Mutating a minibinder against a Peptoniphilus nitroreductase

Target, a nitroreductase from Peptoniphilus: MLKDLIKERRSIRQYKEDAVDKELVKELLKFSLMGPSYKSARPVEFLVVDDKEVLEKLSGVGSFSTKYIADVPMAIVILADTETTTTWVEESAISAAYFQLLAKEEGLDTCWVNLKEGEASNGEEIQAYLKSFLNFPKNLKAVCMIPVGYGNERVRKRKDFEVDEKIHYNTF

Starting binder: QNYAGLTEEEILEVAREMKAEALAEIAEAYAKNPDKEKAFKLKLAIERRYMKKFQKILNENPEIEDPEKAYAIFDSY

Predicted starting complex, target first:
Amino acid sequence: MLKDLIKERRSIRQYKEDAVDKELVKELLKFSLMGPSYKSARPVEFLVVDDKEVLEKLSGVGSFSTKYIADVPMAIVILADTETTTTWVEESAISAAYFQLLAKEEGLDTCWVNLKEGEASNGEEIQAYLKSFLNFPKNLKAVCMIPVGYGNERVRKRKDFEVDEKIHYNTF
Amino acid sequence: QNYAGLTEEEILEVAREMKAEALAEIAEAYAKNPDKEKAFKLKLAIERRYMKKFQKILNENPEIEDPEKAYAIFDSY
């Protein structure tokens, strides 16, 4: 069951126009926050975006490969408070991974889009670009964005791999 | 029109060609539009149009295992 969801979750960049139920997403986001949190800080916050003009601006976070974001039904911007804990990136990644699996269980597809560092399509530093239209406070930093919707592309075969070379015992 | 049966290397070459065409259109959009906000909006629209065309080509070639190399060509400047 869980192993099947992990195998089936793929980075999907083509989505149907069907709207995503906001109440369903709210429930999944609640469960996505139930991961471990250093000193119970809970630094992670979510911006749920389904406005077409905001999605178009979000597509500008990168070059060509992020332009599909203008065509997704919804995207979740994962923000984290950088001032209350040193583990804000780790907790954001845990919440994102949980959300992607929960979404897959509900028949939704997702993709990870990195936002922590880099330049937007207009050359601005990416956090400044995002703040210019998302208006999140300065103590929060965008870590990633998760487009979510009903997938509209053929899932390609995943190569198998050997894990033995990644496992080390007692020392490196 | 029909891009079925392309090899991985042919897909990468299509990506390079489409990127070059898109960049030329973007350069023309900036040259023609001194309003930077308007030019940027045109840039986004041009990039979106070319990416949609490229994704259609990927859909016609399901045997390509990992399209991330092709997306990486588009993302490099």
């Amino acid at each position: 069951m869980l192993k099947d969801l992990i195998k089936e979750r793929r980075s999907i960049r083509q989505y149907k126009e069907d709207a995503v139920d906001k109440e369903l997403v709210k429930e999944l986001l609640k469960f996505s926050l139930m991961g471990p949190s250093y000193k119970s800080a809970r630094p992670v916050e979510f911006l749920v975006v389904d406005d077409k003009e905001v999605l178009e601006k979000l597509s500008g976070v990168g070059s060509f490969s992020t332009k599909y974001i203008a065509d997704v039904p919804m995207a979740i911007v994962i923000l984290a408070d950088t001032e209350t804990t040193t583990t804000w990136v780790e907790e954001s990644a845990i919440s994102a991974a949980y959300f992607q699996l929960l979404a897959k269980e509900e028949g939704l597809d997702t993709c990870w889009v990195n936002l922590k560092e880099g330049e937007a399509s207009n050359g601005e530093e990416i956090q400044a670009y995002l703040k210019s239209f998302l208006n999140f406070p300065k103590n929060l930093k965008a870590v990633c964005m998760i487009p979510v919707g009903y997938g509209n592309e053929r899932v390609r075969k995943r190569k198998d791999f050997e894990v033995d070379e990644k496992i080390h015992y007692n020392t490196f | 029109q029909n891009y079925a049966g392309l090899t991985e290397e042919e897909i990468l070459e299509v990506a390079r060609e489409m990127k070059a065409e898109a960049l030329a259109e973007i350069a023309e959009a900036y040259a023609k539009n001194p309003d930077k906000e308007k030019a940027f909006k045109l840039k986004l629209a041009i990039e979106r149009r070319y990416m949609k065309k490229f994704q259609k080509i990927l859909n016609e070639n399901p045997e390509i295992e990992d399209p991330e190399k092709a997306y990486a060509i588009f993302d490099s400047y």

All structures and effects on binding here were computed, so they are presumably reasonable guesses rather than measurements.

1. With D75S, the complex was predicted to hold about as well as before. On binder helix 3, serine kept a hydrogen bond to target S65, and the neighbouring backbone gained bonds to target S63, F64 and S65. The aspartate's charge therefore seemed dispensable. The starting design remained the template, the best design so far and the base for the next variant.

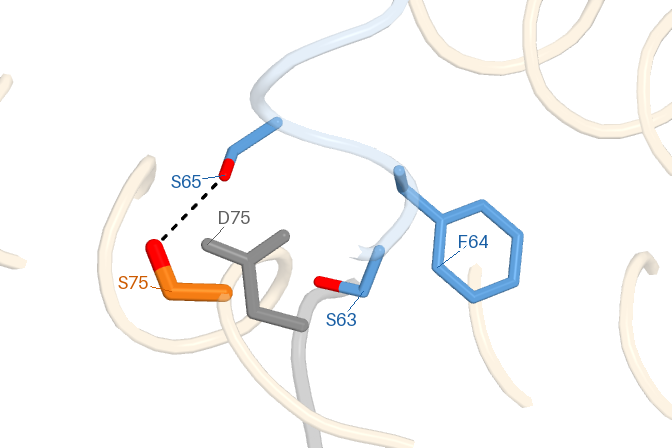
D75S beside target S63, F64 and S65, with the old side chain gray, the new one orange and target residues blue. These views use one predicted model apiece and draw its polar contacts as dashes; some don't hold up in repeat predictions, and the text doesn't count them.

2. For L44M, R48H, M51L and Q55F, all on binder helix 2, the predicted change in binding was an increase. M44 reached target G60 as well as K67, and H48 replaced a salt bridge to target D71 with a hydrogen bond. L51 extended its contact from target F64 to S65, K67 and Y68, while F55 added target R13 and Y68 to the glutamine's contact with Q14. Broader nonpolar coverage probably helped, though no single mutation could be credited. This variant became the template.

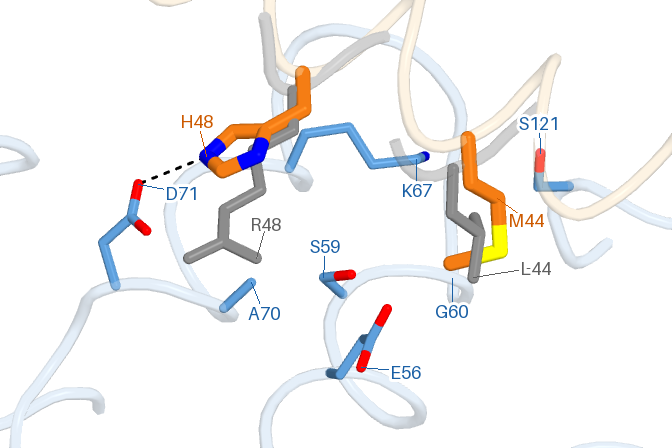
L44M and R48H beside target G60, K67, A70 and D71.

3. The F55L, L58V, E63Q and E68L mutant was expected to bind less avidly than the template. Binder L55 kept target Q14 but missed R13 and Y68, and L68 could not form the glutamate's salt bridge to target R13. Contacts at binder positions 58 and 63 were unchanged, so a looser hold on that arginine was a plausible cause.

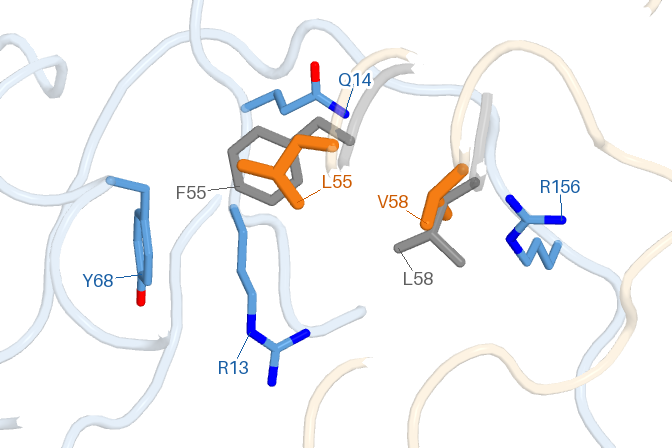
F55L and L58V beside target R13, Q14, Y68 and R156.

4. It seemed that I64A left predicted affinity about where it was. This binder loop residue bonded to target R156 through its backbone, which alanine could do equally well. The mutation was not carried forward.

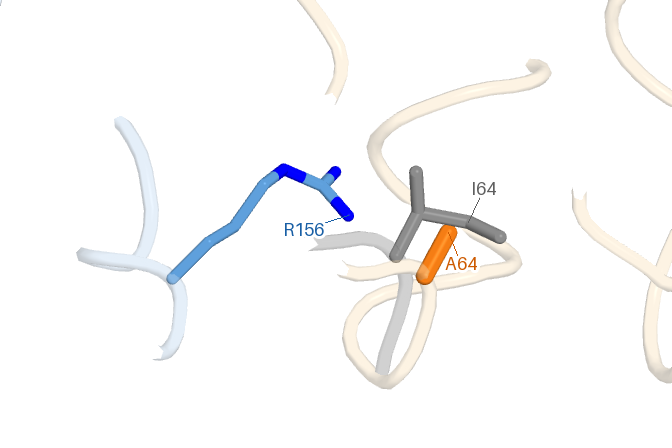
I64A beside target R156.

5. Owing to H48S, K52E, F55W and D75N, the modelled complex weakened greatly. Binder S48 lost the hydrogen bond to target D71, and E52 placed a negative charge near that same aspartate, which may have repelled it. Binder W55 met the same residues as phenylalanine, and N75 still bonded to target S65. Elsewhere, binder N59 lost its bond to target Q14, perhaps disturbed by the larger ring.

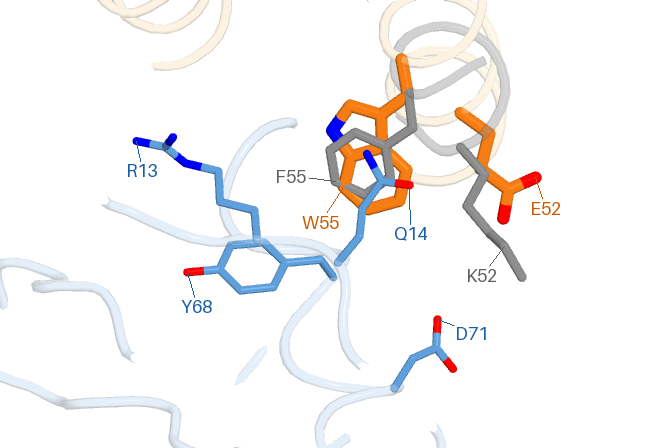
F55W and K52E beside target R13, Q14, Y68 and D71.

6. For E47A, Y50E, F55L and Y71F, the computed change in binding was a decrease. Binder A47 gave up the salt bridge to target K67 and the hydrogen bond to S121. Binder E50 only grazed target F64, and L55 lost target Y68, whereas F71 kept the tyrosine's contacts. Any of these losses could have contributed.

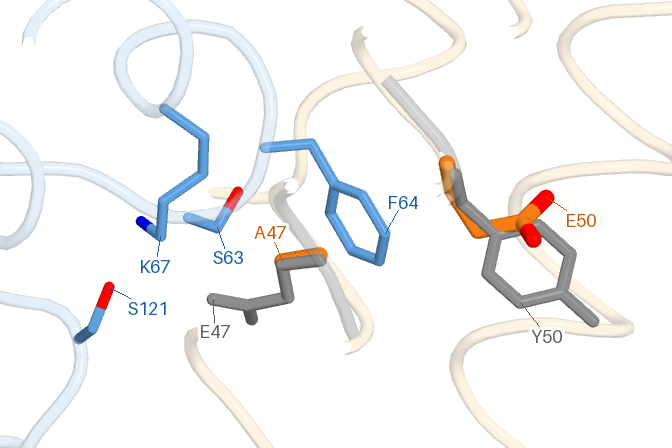
E47A and Y50E beside target S63, F64, K67 and S121.

7. The I26L, F55Y, I64A and E68D mutant was predicted to bind less tightly than the template. Binder Y55 no longer lay against target R13, and D68, a carbon shorter than glutamate, lost the salt bridge to it. Since I64A alone had been neutral and binder position 26 remained marginal, suspicion again fell on the lost arginine contacts.

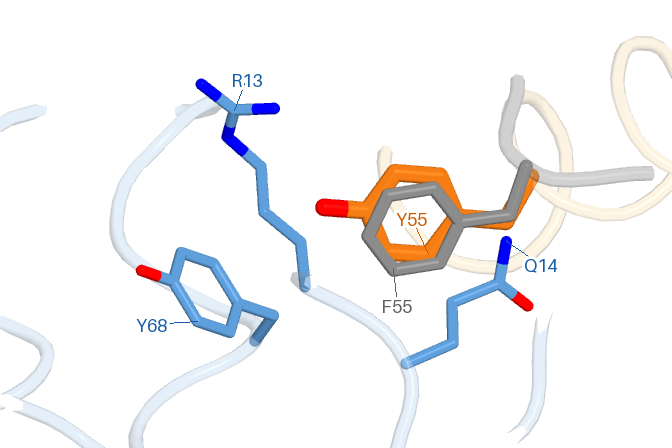
F55Y beside target R13, Q14 and Y68.

8. It appeared that M44F, F55Y, P67V and E68L left predicted affinity far lower. Binder F44 traded target G60 for E56, while V67 stayed against target R156. Binder Y55 and L68 both let go of target R13. The rigid ring at position 44 may have added to that cost, but it was not tested alone.

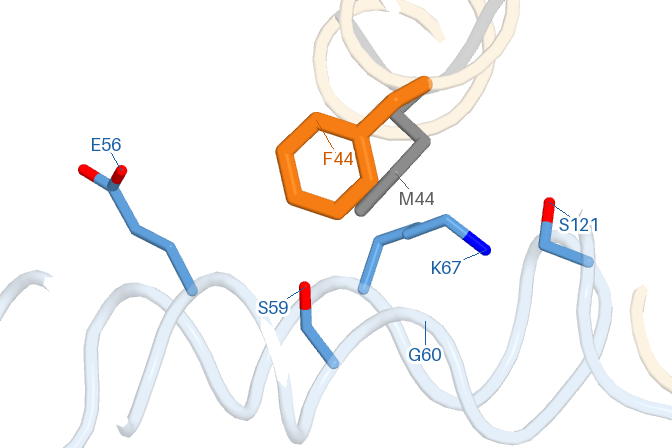
M44F beside target E56, G60 and K67.

9. Owing to I26V, E47Y, L51D and F74Y, the complex was predicted to weaken sharply. The binder could not be placed reliably, so its new contacts were unknown. In the template, all of these positions lay around target F64, and binder E47 also paired with target K67.

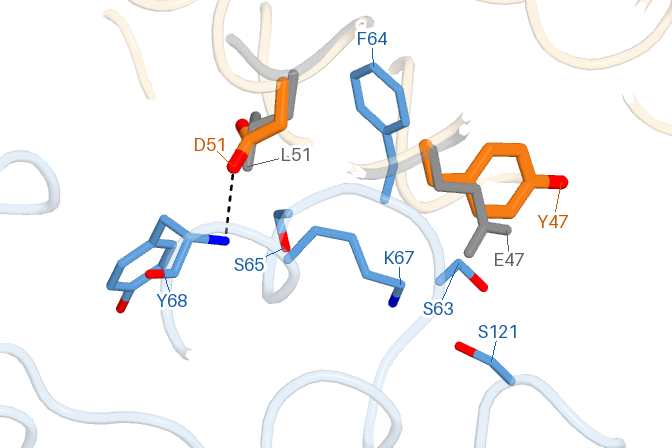
E47Y and L51D beside target F64, S65, K67 and Y68.

10. For K43Q, L51E, N61Y and I64H, the predicted change in binding was negligible. Binder E51 kept the leucine's contacts and added a hydrogen bond to the backbone of target Y68, which may explain why a charge was tolerated there. Binder Q43 and Y61 still bonded to target S121 and R156, respectively. Binder H64 lost its bond to target R156, while E63 gained a salt bridge to target R154. The template was retained.

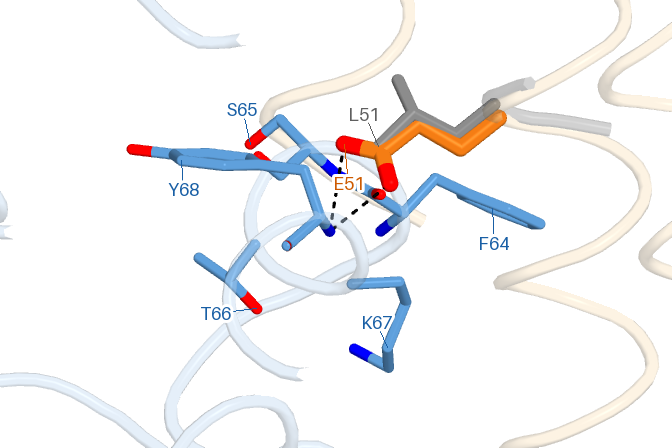
L51E beside target F64, S65, K67 and Y68.

11. The E47K mutant was expected to bind far less avidly than the template. The new lysine still rested against target S63, F64 and K67, but the salt bridge to K67 and the hydrogen bond to S121 were gone. This single mutation suggested that filling the space was not enough when like charges faced each other.

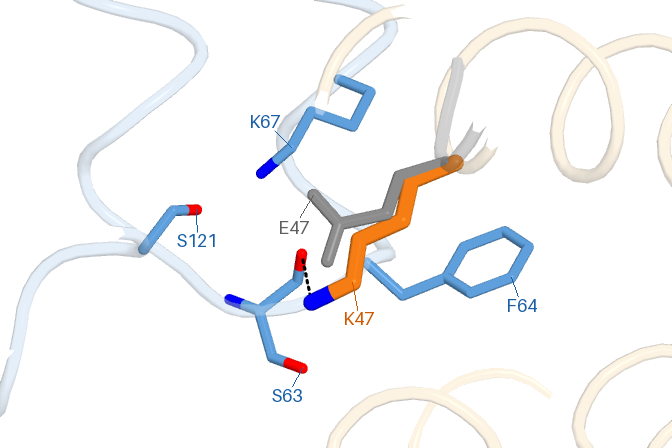
E47K beside target S63, F64, K67 and S121.

12. It seemed that L51Y left computed affinity lower. The tyrosine kept target F64, S65 and Y68 but lost K67, and nearby binder F55 exchanged target Y68 for E153. The ring was probably too bulky to fit without displacing its neighbour.

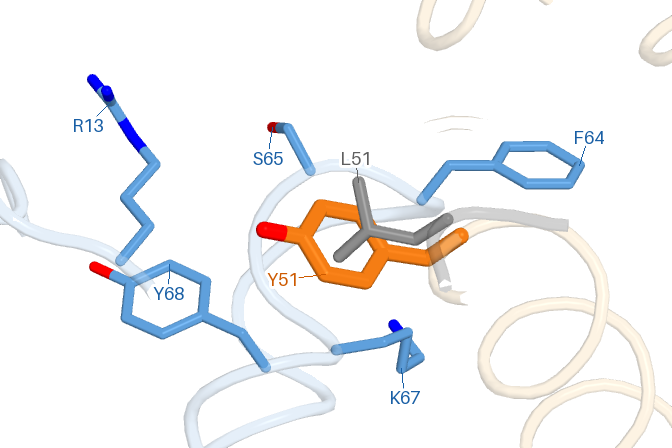
L51Y beside target F64, S65, K67 and Y68.

13. Owing to E47Y, the modelled complex became much weaker. Tyrosine also forfeited the salt bridge to target K67 and the bond to S121, and binder K19 and A22 came away from target F64. An uncharged replacement was thus costly too, apparently through lost pairing and added bulk.

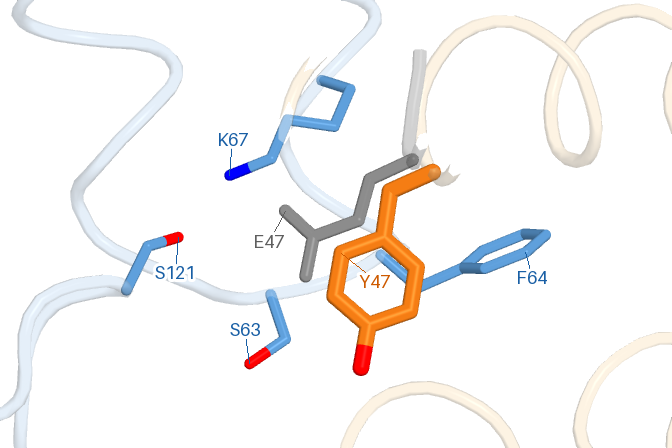
E47Y beside target S63, F64, K67 and S121.

14. For N61P, P62E, P67N and F74R, the predicted change in binding was a large decrease. No trustworthy arrangement of the complex emerged to explain it. Moving and removing prolines may have reshaped the binder loop beside target R154 and R156, and arginine may have been a poor substitute for the ring against target F64.

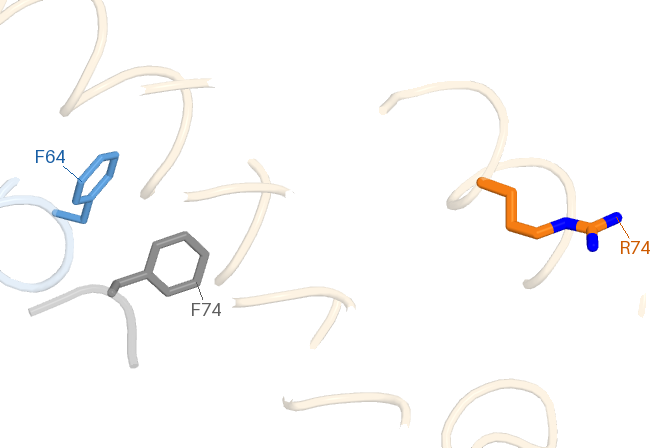
F74R beside target F64, with the variant laid onto the template's pose.

15. The K43N, E47D, F55Y and E63T mutant was expected to bind much more weakly than the template. Binder D47 kept the negative charge yet formed no salt bridge to target K67, suggesting that reach mattered as well. However, binder N43 also lost target S121 and Y55 lost target R13, so the blame could not be assigned to one position.

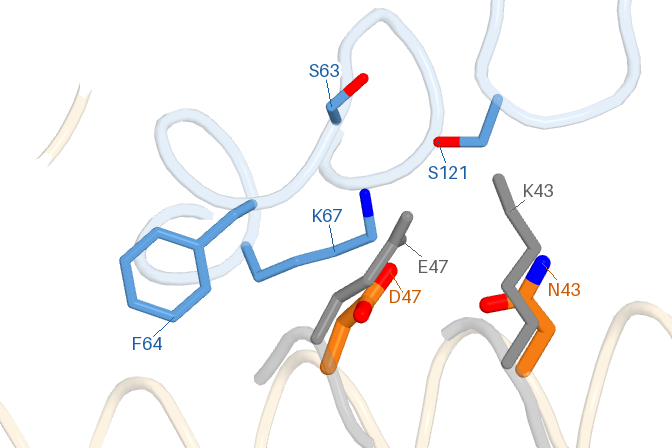
E47D and K43N beside target S63, F64, K67 and S121.

16. It appeared that F40W, E47R, E68T and F74Y left predicted affinity far lower. The binder's placement was too uncertain for contacts to be read. The variant did lack the glutamates that had paired with target K67 and R13, in keeping with earlier setbacks.

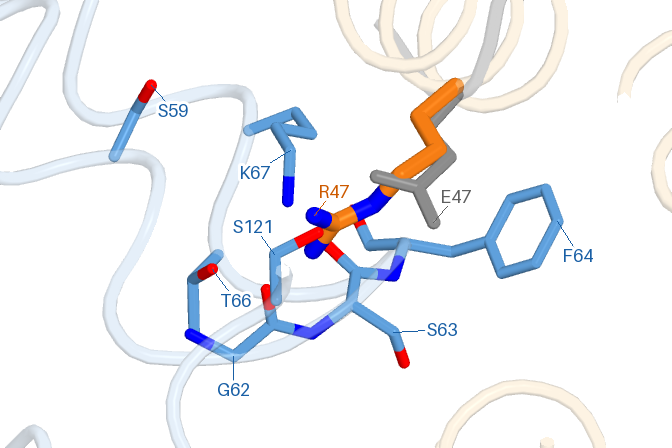
E47R beside target S63, F64, K67 and S121, with the variant laid onto the template's pose.

17. Owing to F40Y, the complex was predicted to strengthen. Like phenylalanine, the tyrosine lay against target S121 and N122. Its hydroxyl may have suited this polar loop, but it showed no new hydrogen bond, so the local contacts did not explain the gain. Farther away, binder F74 gained backbone bonds to target F64 and S65, while some contacts lapsed, including that of binder K19 with target F64. This variant became the template.

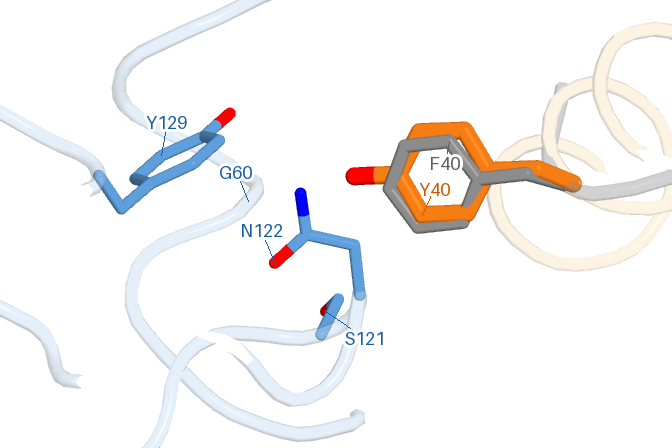
F40Y beside target S121, N122 and Y129.

18. For Y40G, E47T, P67S and Y77S, the computed change in binding was a steep decrease. Binder G40 lost target S121 and N122, T47 lost the salt bridge to target K67, and S67 scarcely reached target R156. At the binder's end, S77 gave up the tyrosine's contacts with target S63, F64 and S121. Smaller side chains had apparently thinned the interface in several places at once.

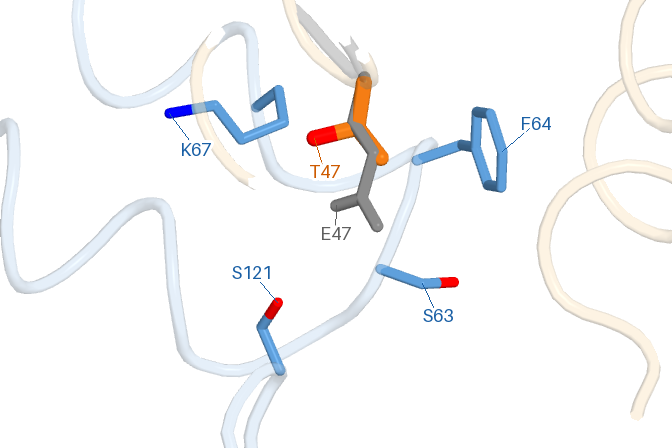
E47T beside target S63, F64, K67 and S121.

The best design was variant 17, carrying F40Y, L44M, R48H, M51L and Q55F. It was predicted to bind far better than the starting design, and its interface was modelled with confidence.

Final binder: QNYAGLTEEEILEVAREMKAEALAEIAEAYAKNPDKEKAYKLKMAIEHRYLKKFFKILNENPEIEDPEKAYAIFDSY

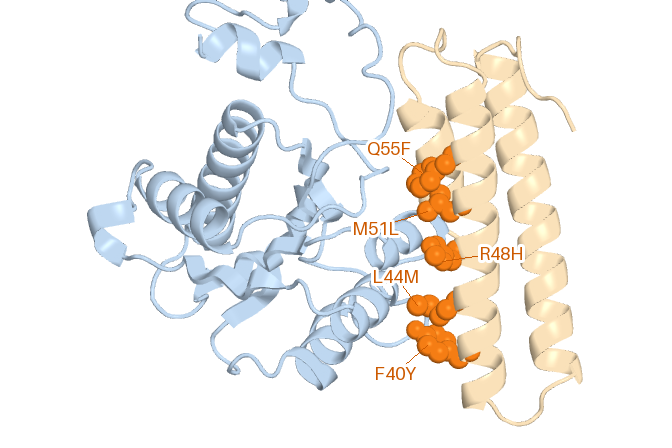
The whole final complex, with the target pale blue, the binder pale orange and side chains that differ from the start as orange spheres.

The predictions favored an interface carried largely by binder helix 2. The clearest preference was for glutamate at position 47, with the charge and length to pair with target K67. Tyrosine was preferred to phenylalanine at position 40, beside target S121 and N122. Position 51 suited a medium-sized side chain such as leucine, with glutamate tolerated in one combination. Binder M44 against target G60 and K67, H48 beside target D71, F55 across target R13, Q14 and Y68, and E68 paired with target R13 were also favored, though only on evidence from combined mutations.

Around this core, the favored design surrounded target F64 with binder A22, L23, I26, F74 and Y77, and held target R156 largely through the binder's backbone. Binder positions 64 and 75 tolerated smaller side chains. The predictions argued against replacing binder E47 or placing a bulky ring at position 51 and, less certainly, against giving up contacts with target R13, putting an acid near target D71, or rearranging the prolines around the binder's loop.